A nanobody against a DUF4468 domain-containing protein

The starting design was a 115-residue nanobody, modelled against a DUF4468 domain-containing protein from Bacteroidota.

Target sequence: MKKFFYVVLFSFFVSQLHAQTPTLTKGETISYLDKKIKESIGHNWTNNNGTIGKISSASVIQTEKGIKIEFRIDYQRTISYEFNPKLISSVTEYTNGTSSPVNEIRLSLNGNVCIHYNNGQTNSVSYGNLPYLKADADNFQKISKAFNHLKALLAAEDDPFGQ

Starting nanobody: EVQLVESGGGLVQAGESLRLSCAASGSISSFIVVGWYRQPPGKQREGVAAIIGDDKEYYAESVKGRFAISKANAKNTVYLQMNSLRPEDTAVYYCKVSREFSSYWGQGTQVTVSS

Here is the predicted structure of the unmutated complex.
């Protein structure tokens, strides 16, 4: 029993490095990101520019453009990023280096292709930002992997035979 | 590295069916795209069918309603069911699998449809 269970866990870990795990669907990947971003609810979102505010709700949903990542801050203000994940150029981590319970992920995009809504204003920007909990040491890698997977799925949907 | 070997090609009459198989030397369950391409005589290789994200199927317009792609992850095999074959379906058929940063092709199998 323990040997079999250990072998399954080891195979799963190796599979993550060599893509042995079954691929997630688009819906499953979006649901995973939605779950991960909701873990930040109740925490202050802090970055280099200071504290944005307390995350009172969070979601990731599918849209015709791709996905929308949306936050409600202090039960009042809405911040969102809507973009096609195929246009992600990089996923980077921004560590606060303080006692903050969250770090920030920055999604860099190819061009000003993100519809950014913030406090009644809408702009086209080349990025998206989101917090994640530091307490899970693997969160950056897990979330980054999910975004890269979503990127590949949406690129393939736009050109199924151009791979 | 994954190796792909197609089988099931051959000579058939118009209107008949064939089922192609593509056996992989390793797991295919992790690939984002699995698909079939074909190269008709004297023409460029063209897409035929694909499964993306283990979810949605895509088909070339010329084969919609006649061909069906499927896969069996437990057998590491991709299939193409080809019904109502026409002379213009004559081609070498290739399977391809893709991940985010890598893709692999099979060697191809000849399908010839006589009128």
């Amino acid at each position: 029993m323990k040997k079999f269970f250990y072998v399954v866990l080891f195979s799963f870990f190796v599979s993550q490095l060599h893509a042995q795990t079954p691929t997630l669907t688009k819906g499953e990947t979006i649901s995973y990101l939605d779950k991960k971003i909701k873990e930040s609810i109740g925490h202050n979102w802090t970055n280099n520019n200071g504290t944005i505010g307390k995350i009172s709700s969070a979601s990731v949903i599918q849209t015709e453009k791709g996905i929308k990542i949306e936050f409600r801050i202090d039960y009042q203000r809405t911040i969102s990023y809507e973009f096609n994940p195929k246009l992600i150029s990089s996923v980077t981590e921004y560590t606060n280096g303080t006692s903050s319970p969250v770090n920030e992920i920055r999604l860099s995009l190819n061009g000003n292709v993100c519809i950014h809504y913030n406090n009644g204003q809408t702009n086209s920007v080349s990025y998206g930002n989101l917090p994640y909990l530091k307490a899970d040491a693997d969160n950056f890698q897990k979330i980054s992997k999910a975004f890269n997977h979503l990127k590949a799925l949406l690129a393939a949907e736009d050109d199924p035979f151009g791979q | 590295e994954v190796q792909l070997v197609e089988s099931g090609g051959g000579l058939v009459q118009a209107g008949e069916s064939l089922r192609l198989s593509c056996a992989a030397s390793g797991s295919i369950s992790s690939f984002i795209v699995v698909g079939w391409y074909r190269q008709p005589p004297g023409k460029q290789r063209e897409g035929v069918a694909a499964i993306i994200g283990d979810d949605k199927e895509y088909y070339a317009e010329s084969v919609k309603g006649r061909f069906a792609i499927s896969k069996a992850n437990a057998k590491n095999t991709v299939y193409l069911q080809m019904n109502s074959l026409r002379p213009e379906d004559t081609a070498v058929y290739y399977c391809k699998v893709s991940r985010e940063f890598s893709s692999y092709w099979g060697q191809g199998t000849q399908v010839t449809v006589s009128s």

Residues are numbered sequentially along each chain, not by an antibody scheme. In CDR1, S29 lay against target P22 and made a backbone-to-backbone hydrogen bond with T23. Binder I32 and E100 rested on a target helix, at H149, L153 and A152. In CDR2, I52 and Y58 covered the target stretch from A156 to P160. Binder A50 and framework Y37 met F161 in the target's C-terminal loop, while K96 of CDR3 hydrogen-bonded to the backbone of target Q163.

The structures and binding effects described here were all calculated, and none was measured. Each round was compared with the baseline, the best design up to that point.

1. G53A added a methyl group in CDR2, where glycine had only grazed target T23, L24, T25 and L153. The mutation was predicted to improve binding and was kept. Alanine touched those residues just as lightly, but binder D54 gained a hydrogen bond to the backbone of target K26, also coming near the like-charged E157. Binder I52 lost contact with target A156 and P160. Alanine may have helped by restricting the loop's conformation.

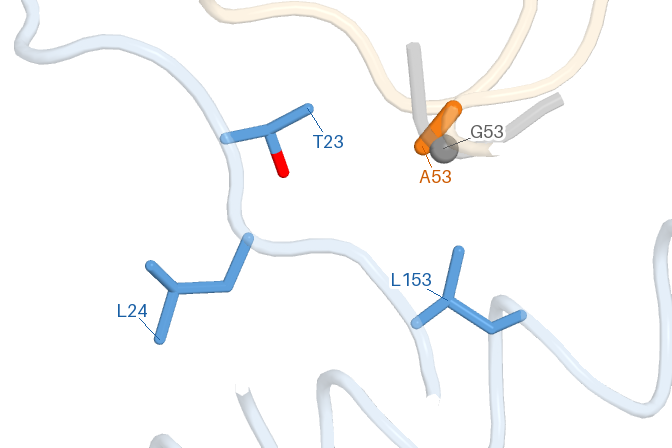
G53A beside target T23, L24 and L153, with the old side chain in gray, the new one in orange and target residues in blue. The close-ups each come from a single predicted structure, whose polar contacts are dashed; the text goes by what most predictions agree on, which may be fewer bonds.

2. V33I+Y58F changed a valine that brushed target A156 and P160 and a tyrosine that lay on P160. Predicted binding improved, and both mutations entered the baseline. I33 now packed against target A156, P160 and Q163, F58 met E157, P160 and F161, and binder I52 regained A156. Closer nonpolar packing around the proline was a plausible reason, although this round did not separate the two contributions.

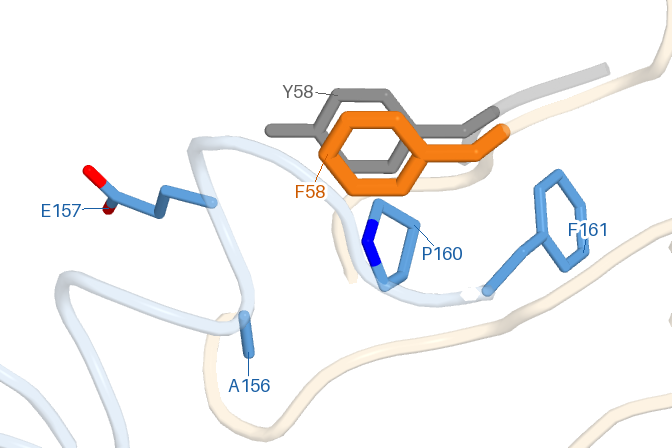
Y58F with target A156, E157, P160 and F161.

3. F31V+K96N replaced a phenylalanine that scarcely reached target T23 and the lysine bonded to the backbone of target Q163. Together they were predicted to impair binding severely and were discarded. V31 made a backbone hydrogen bond to T23, but N96 had no lasting target contact, and binder I32 left target H149. Asparagine was probably too short to replace the lysine, though removing an aromatic ring could also have unsettled CDR1.

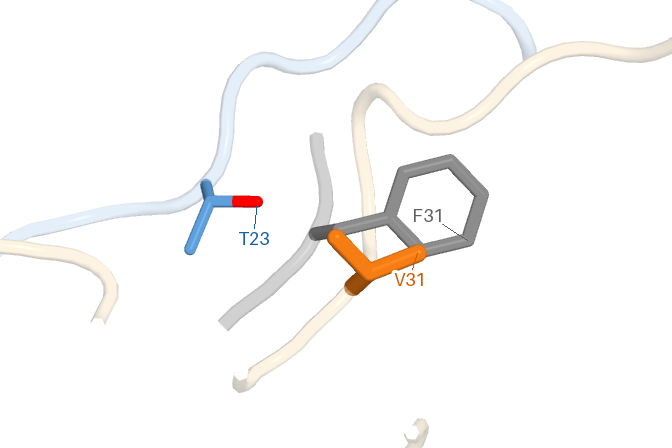
F31V next to target T23.

4. I52T+A53V altered adjacent CDR2 residues: isoleucine had packed on target A156 and E157, and alanine had skimmed T23 to T25 and L153. The pair was predicted to improve binding and became part of the baseline. T52 kept only a light touch on E157, whereas V53 settled on target T23 and T25. Binder D54 gained packing on target K26 and binder K56 on E157, although I32 lost target H149. Shifting bulk from position 52 to 53 may have seated the whole loop better.

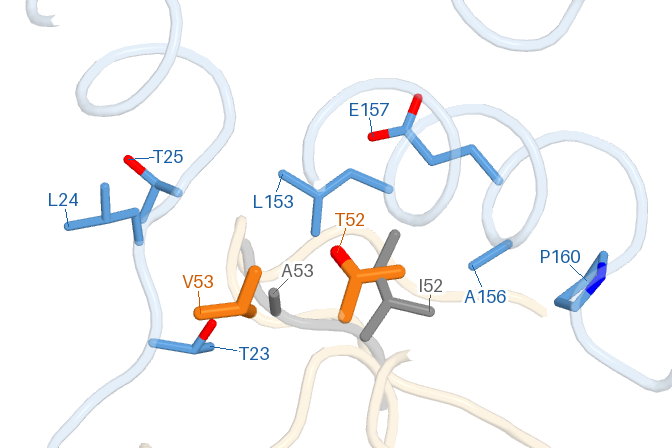
A53V and I52T among target T23, L24, T25, L153, A156, E157 and P160.

5. I33F put an aromatic ring where isoleucine had rested on target A156 and P160. This was predicted to impair binding, so isoleucine stayed. F33 retained P160 but lost A156, and new contacts elsewhere, including binder S27 with target Q20 and binder F101 with target N148, did not compensate. A branched aliphatic side chain apparently fitted between the helix and the proline better than a flat ring.

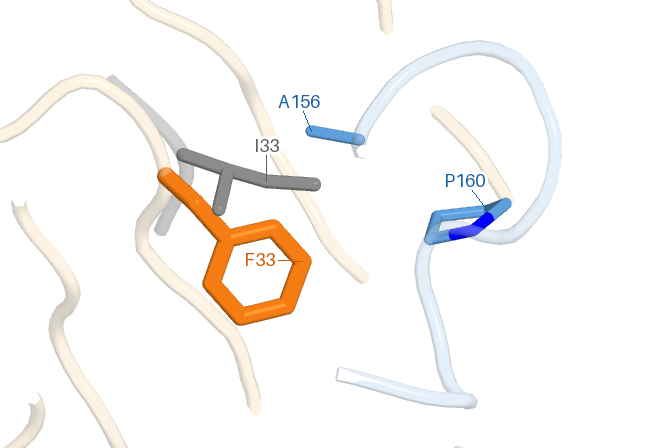
I33F with target A156 and P160.

6. S29Y+T52H enlarged the serine lying along target P22 and T23 and the threonine just touching target E157. Binding was predicted to suffer, and the baseline stood. Y29 reproduced the serine's contacts. H52 hydrogen-bonded to the backbone of target L153 and packed on L153, A156 and E157, but binder D54 lost its packing on target K26. The histidine may have made its contacts at the expense of the loop's placement, though a cost from the tyrosine could not be excluded.

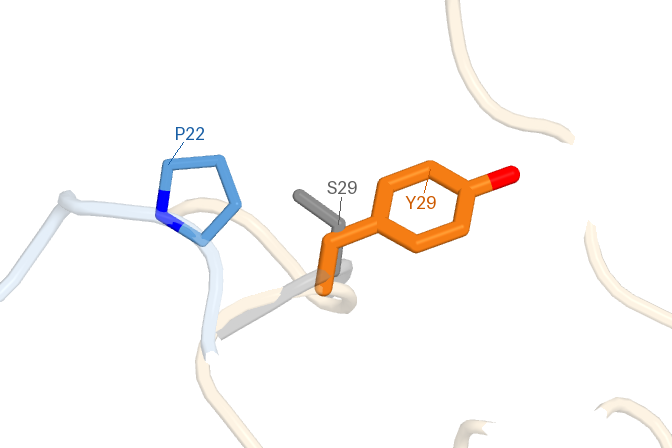
S29Y beside target P22.

7. R99G+S103A trimmed two CDR3 residues, an arginine lying against target Q20 and a serine with no persistent target contact. Predicted binding was essentially unchanged, and neither mutation was kept. Neither new residue engaged the target, and binder S30 also let go of Q20. Packing on that glutamine therefore seemed to contribute little.

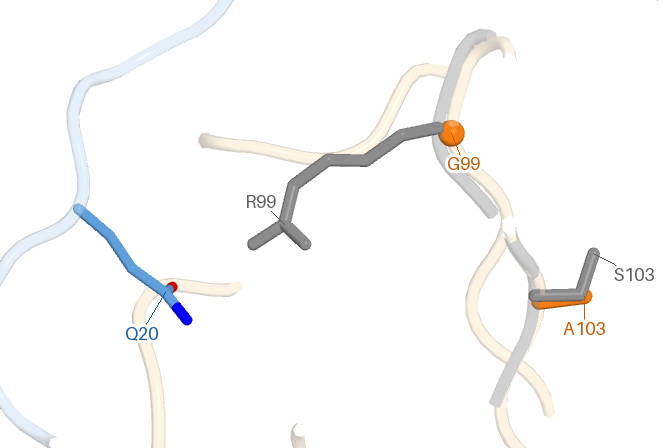
R99G and S103A, shown with target Q20.

8. S27Y+E100Q changed a serine at the fringe of target Q20 and a glutamate that hydrogen-bonded to target H149 and packed on H149 and A152. The pair made no appreciable difference to predicted binding and was set aside. Y27 reached Q20 as binder S30 lost it. Q100 exchanged H149 for target N148, while binder I32 moved from A152 to H149. The contacts appeared to have been redistributed, with the glutamate's hydrogen bond dispensable in this combination.

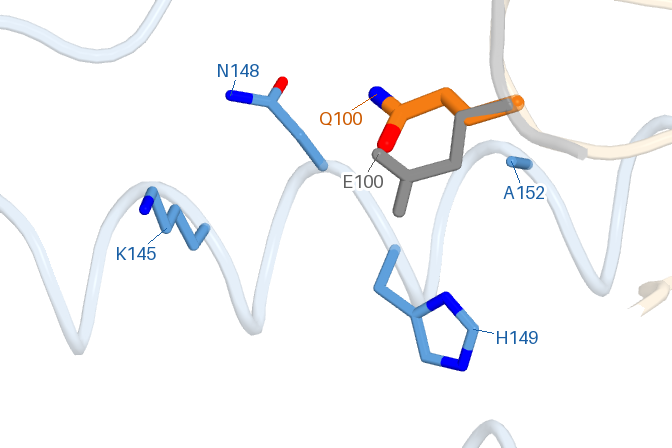
E100Q with target K145, N148, H149 and A152.

9. S98K introduced a long, positively charged side chain at a CDR3 position that had no stable contact with the target. Binding was predicted to stay about the same, and serine remained. The lysine only brushed target G162 and Q163, probably too loosely to matter.

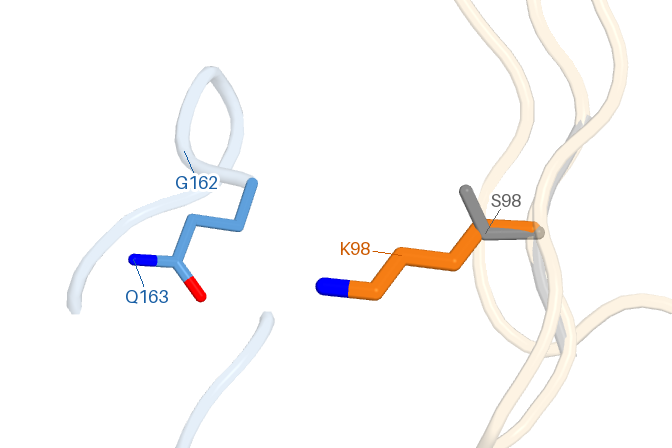
S98K near target G162 and Q163.

10. V53Y+D54Y placed two tyrosines in CDR2. Valine had sat on target T23 and T25, while aspartate had packed on T25 and K26 and bonded to the K26 backbone, close to E157. The predicted result was a large impairment of binding, and both were dropped. Y53 made extensive contacts, including a hydrogen bond to the backbone of target L24, and Y54 bonded to E157. However, the K26 contacts vanished, binder K56 lost its salt bridge and packing with E157, and binder F58 also left E157. The rings probably displaced the loop.

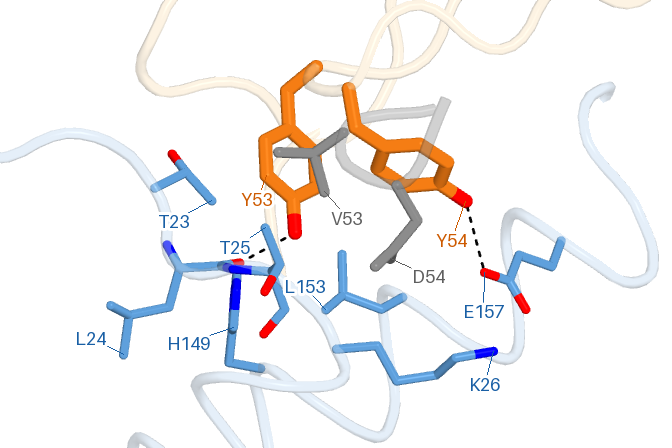
V53Y and D54Y among target T23, L24, T25, K26, H149, L153 and E157.

11. S29V+D54P replaced the serine alongside target P22 and T23 and the aspartate holding target T25 and K26. These mutations were predicted to impair binding and were not retained. V29 kept the serine's contacts, as expected for a hydrogen bond made by the main chain. P54 touched only T25, and binder K56 again lost its salt bridge to target E157. The lost polar interactions suggested that proline, which also constrains the backbone, was the likelier cause.

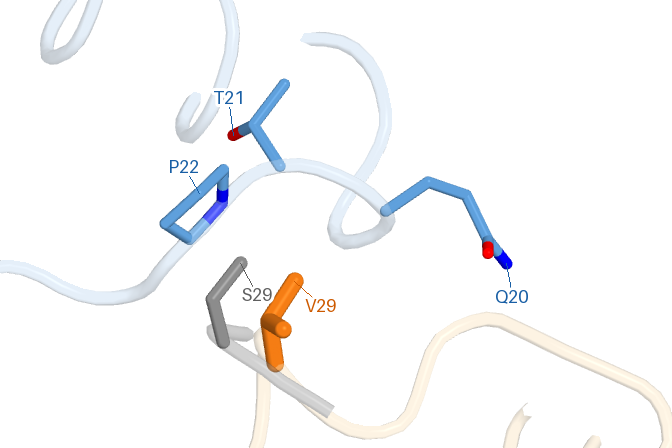
S29V beside target Q20, T21 and P22.

12. K56D+E100T reversed the charge of the lysine paired with target E157 and shortened the glutamate on target H149 and A152. Predicted binding weakened, leaving the baseline as it was. D56 faced E157 with a like charge, and T100 reached only A152. Since the H149 hydrogen bond had been lost without net cost in round 8, replacing a salt bridge with repulsion seemed the stronger explanation, though neither mutation was tested alone.

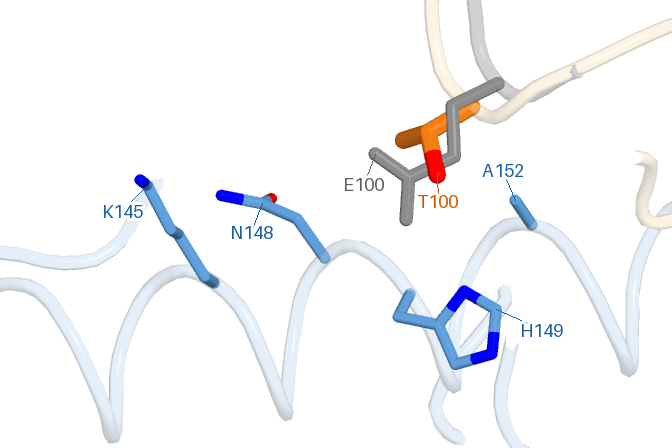
E100T with target K145, N148, H149 and A152.

13. I32V+A50D shortened the isoleucine on target A152 and L153 and put a charge in place of the alanine against target F161. The combination was predicted to impair binding greatly and was rejected. Both new residues kept those partners, but binder I33 lost target P160 and binder V53 lost target T25. Pressing a carboxylate against a phenyl ring was probably costly, and the smaller valine may have added to the loss.

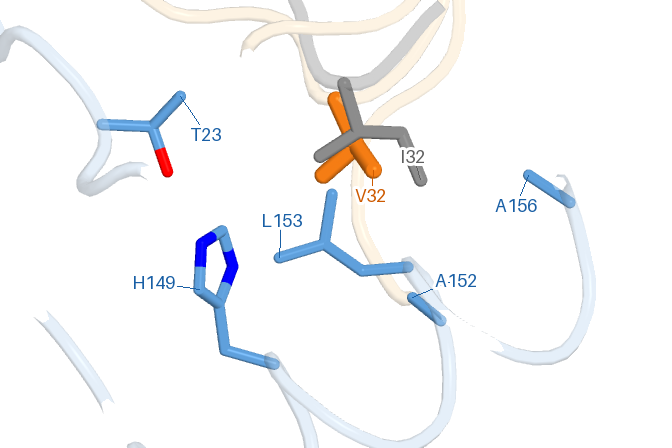
I32V with target T23, H149, A152, L153 and A156.

14. F58Y restored the original hydroxyl to the ring lying on target E157 and P160. There was little change in predicted binding, and phenylalanine stayed. Y58 packed on P160 and F161, so either ring seemed adequate. This hinted that V33I had supplied the gain in round 2, although the surrounding loop had changed since then.

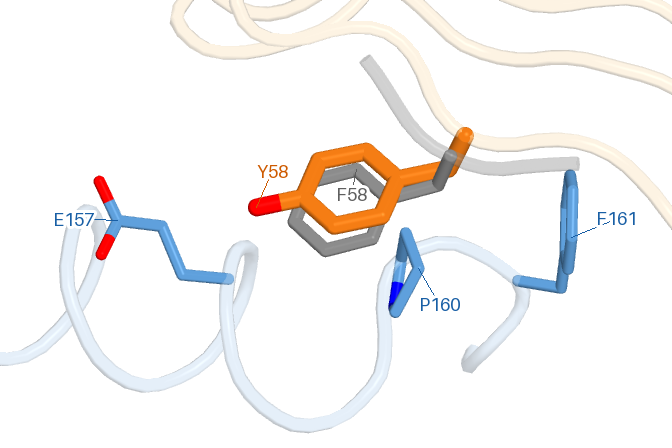
F58Y with target E157, P160 and F161.

15. S27T+D54L changed the serine that lightly touched target Q20 and the aspartate anchored on target T25 and K26. A sharp impairment of binding was predicted, and neither was carried forward. T27 packed on Q20 and bonded to its backbone, but L54 kept only T25. Binder V53 lost T25, and binder K56 lost its packing on target E157. Every replacement of D54 had removed the hydrogen bond to K26, suggesting that it mattered, although each came with a second mutation.

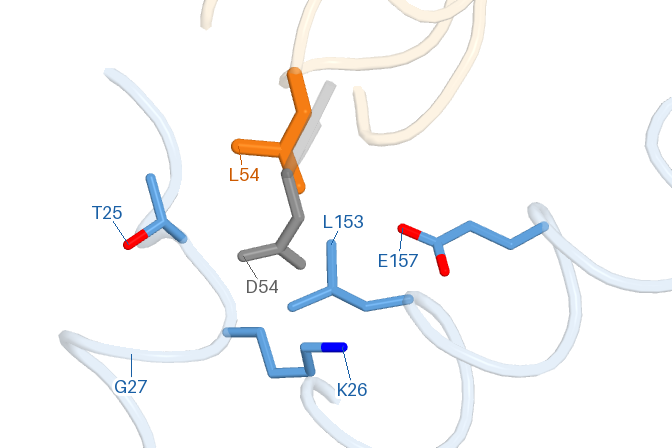
D54L among target T25, K26, G27, L153 and E157.

16. A50L enlarged the alanine facing target F161. On its own, this was predicted to impair binding, so alanine was retained. Leucine reached both P160 and F161, but binder I33 lost target P160 and binder E100 lost target A152. As with aspartate in round 13, a larger residue here appeared to push I33 off the proline.

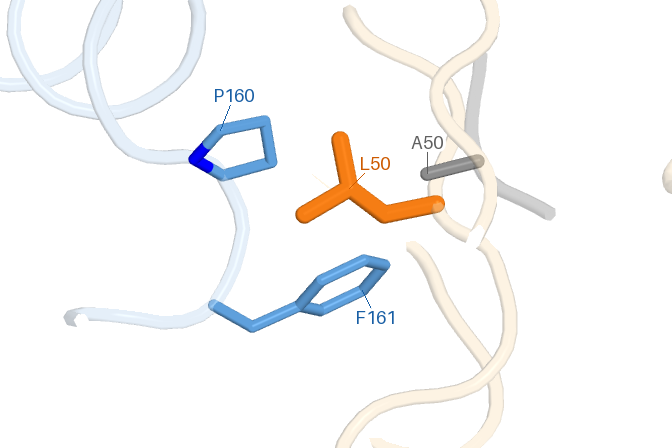
A50L against target P160 and F161.

The best design was the one from round 4, carrying V33I+I52T+G53V+Y58F relative to the start. It was predicted to bind far better than the starting nanobody, and its interface was modelled with confidence.

Final nanobody: EVQLVESGGGLVQAGESLRLSCAASGSISSFIIVGWYRQPPGKQREGVAAITVDDKEFYAESVKGRFAISKANAKNTVYLQMNSLRPEDTAVYYCKVSREFSSYWGQGTQVTVSS

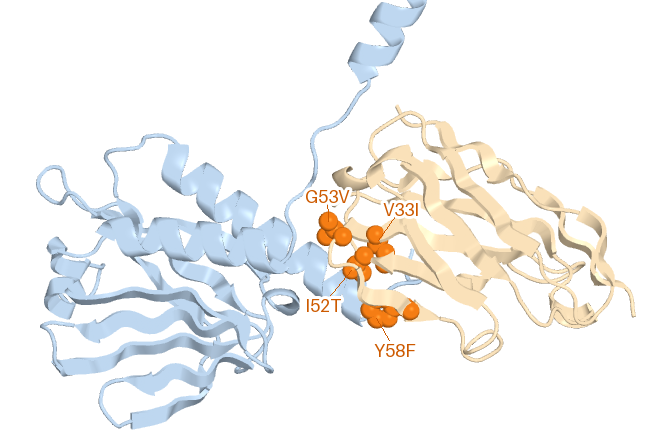
The final complex, with the target in pale blue, the binder in pale orange and side chains that differ from the start as orange spheres.

On this target, the predictions favored closely fitted nonpolar side chains over the helix and C-terminal loop. Binder I32 covered target A152 and L153, and isoleucine suited position 33, between target A156 and P160, better than phenylalanine. Target F161 was met by binder Y37 and a small alanine at 50, while either phenylalanine or tyrosine served at 58 against target P160.

In CDR2, the favored arrangement was a compact threonine at 52, valine at 53 on target T23 and T25, aspartate at 54 bonded to the target K26 backbone, and lysine at 56 paired with target E157. Binder S29 held target T23 through its main chain, and F31 and K96 were best left in place, since changing them together was predicted to be very costly. Binder positions 27, 98, 99 and 103 appeared tolerant, as did glutamine at 100.

The predictions argued against bulk or charge at binder position 50, large rings at 52 to 54, and an acidic residue at 56. Extra contacts tended not to help when they disturbed the hold on target K26, E157 or P160.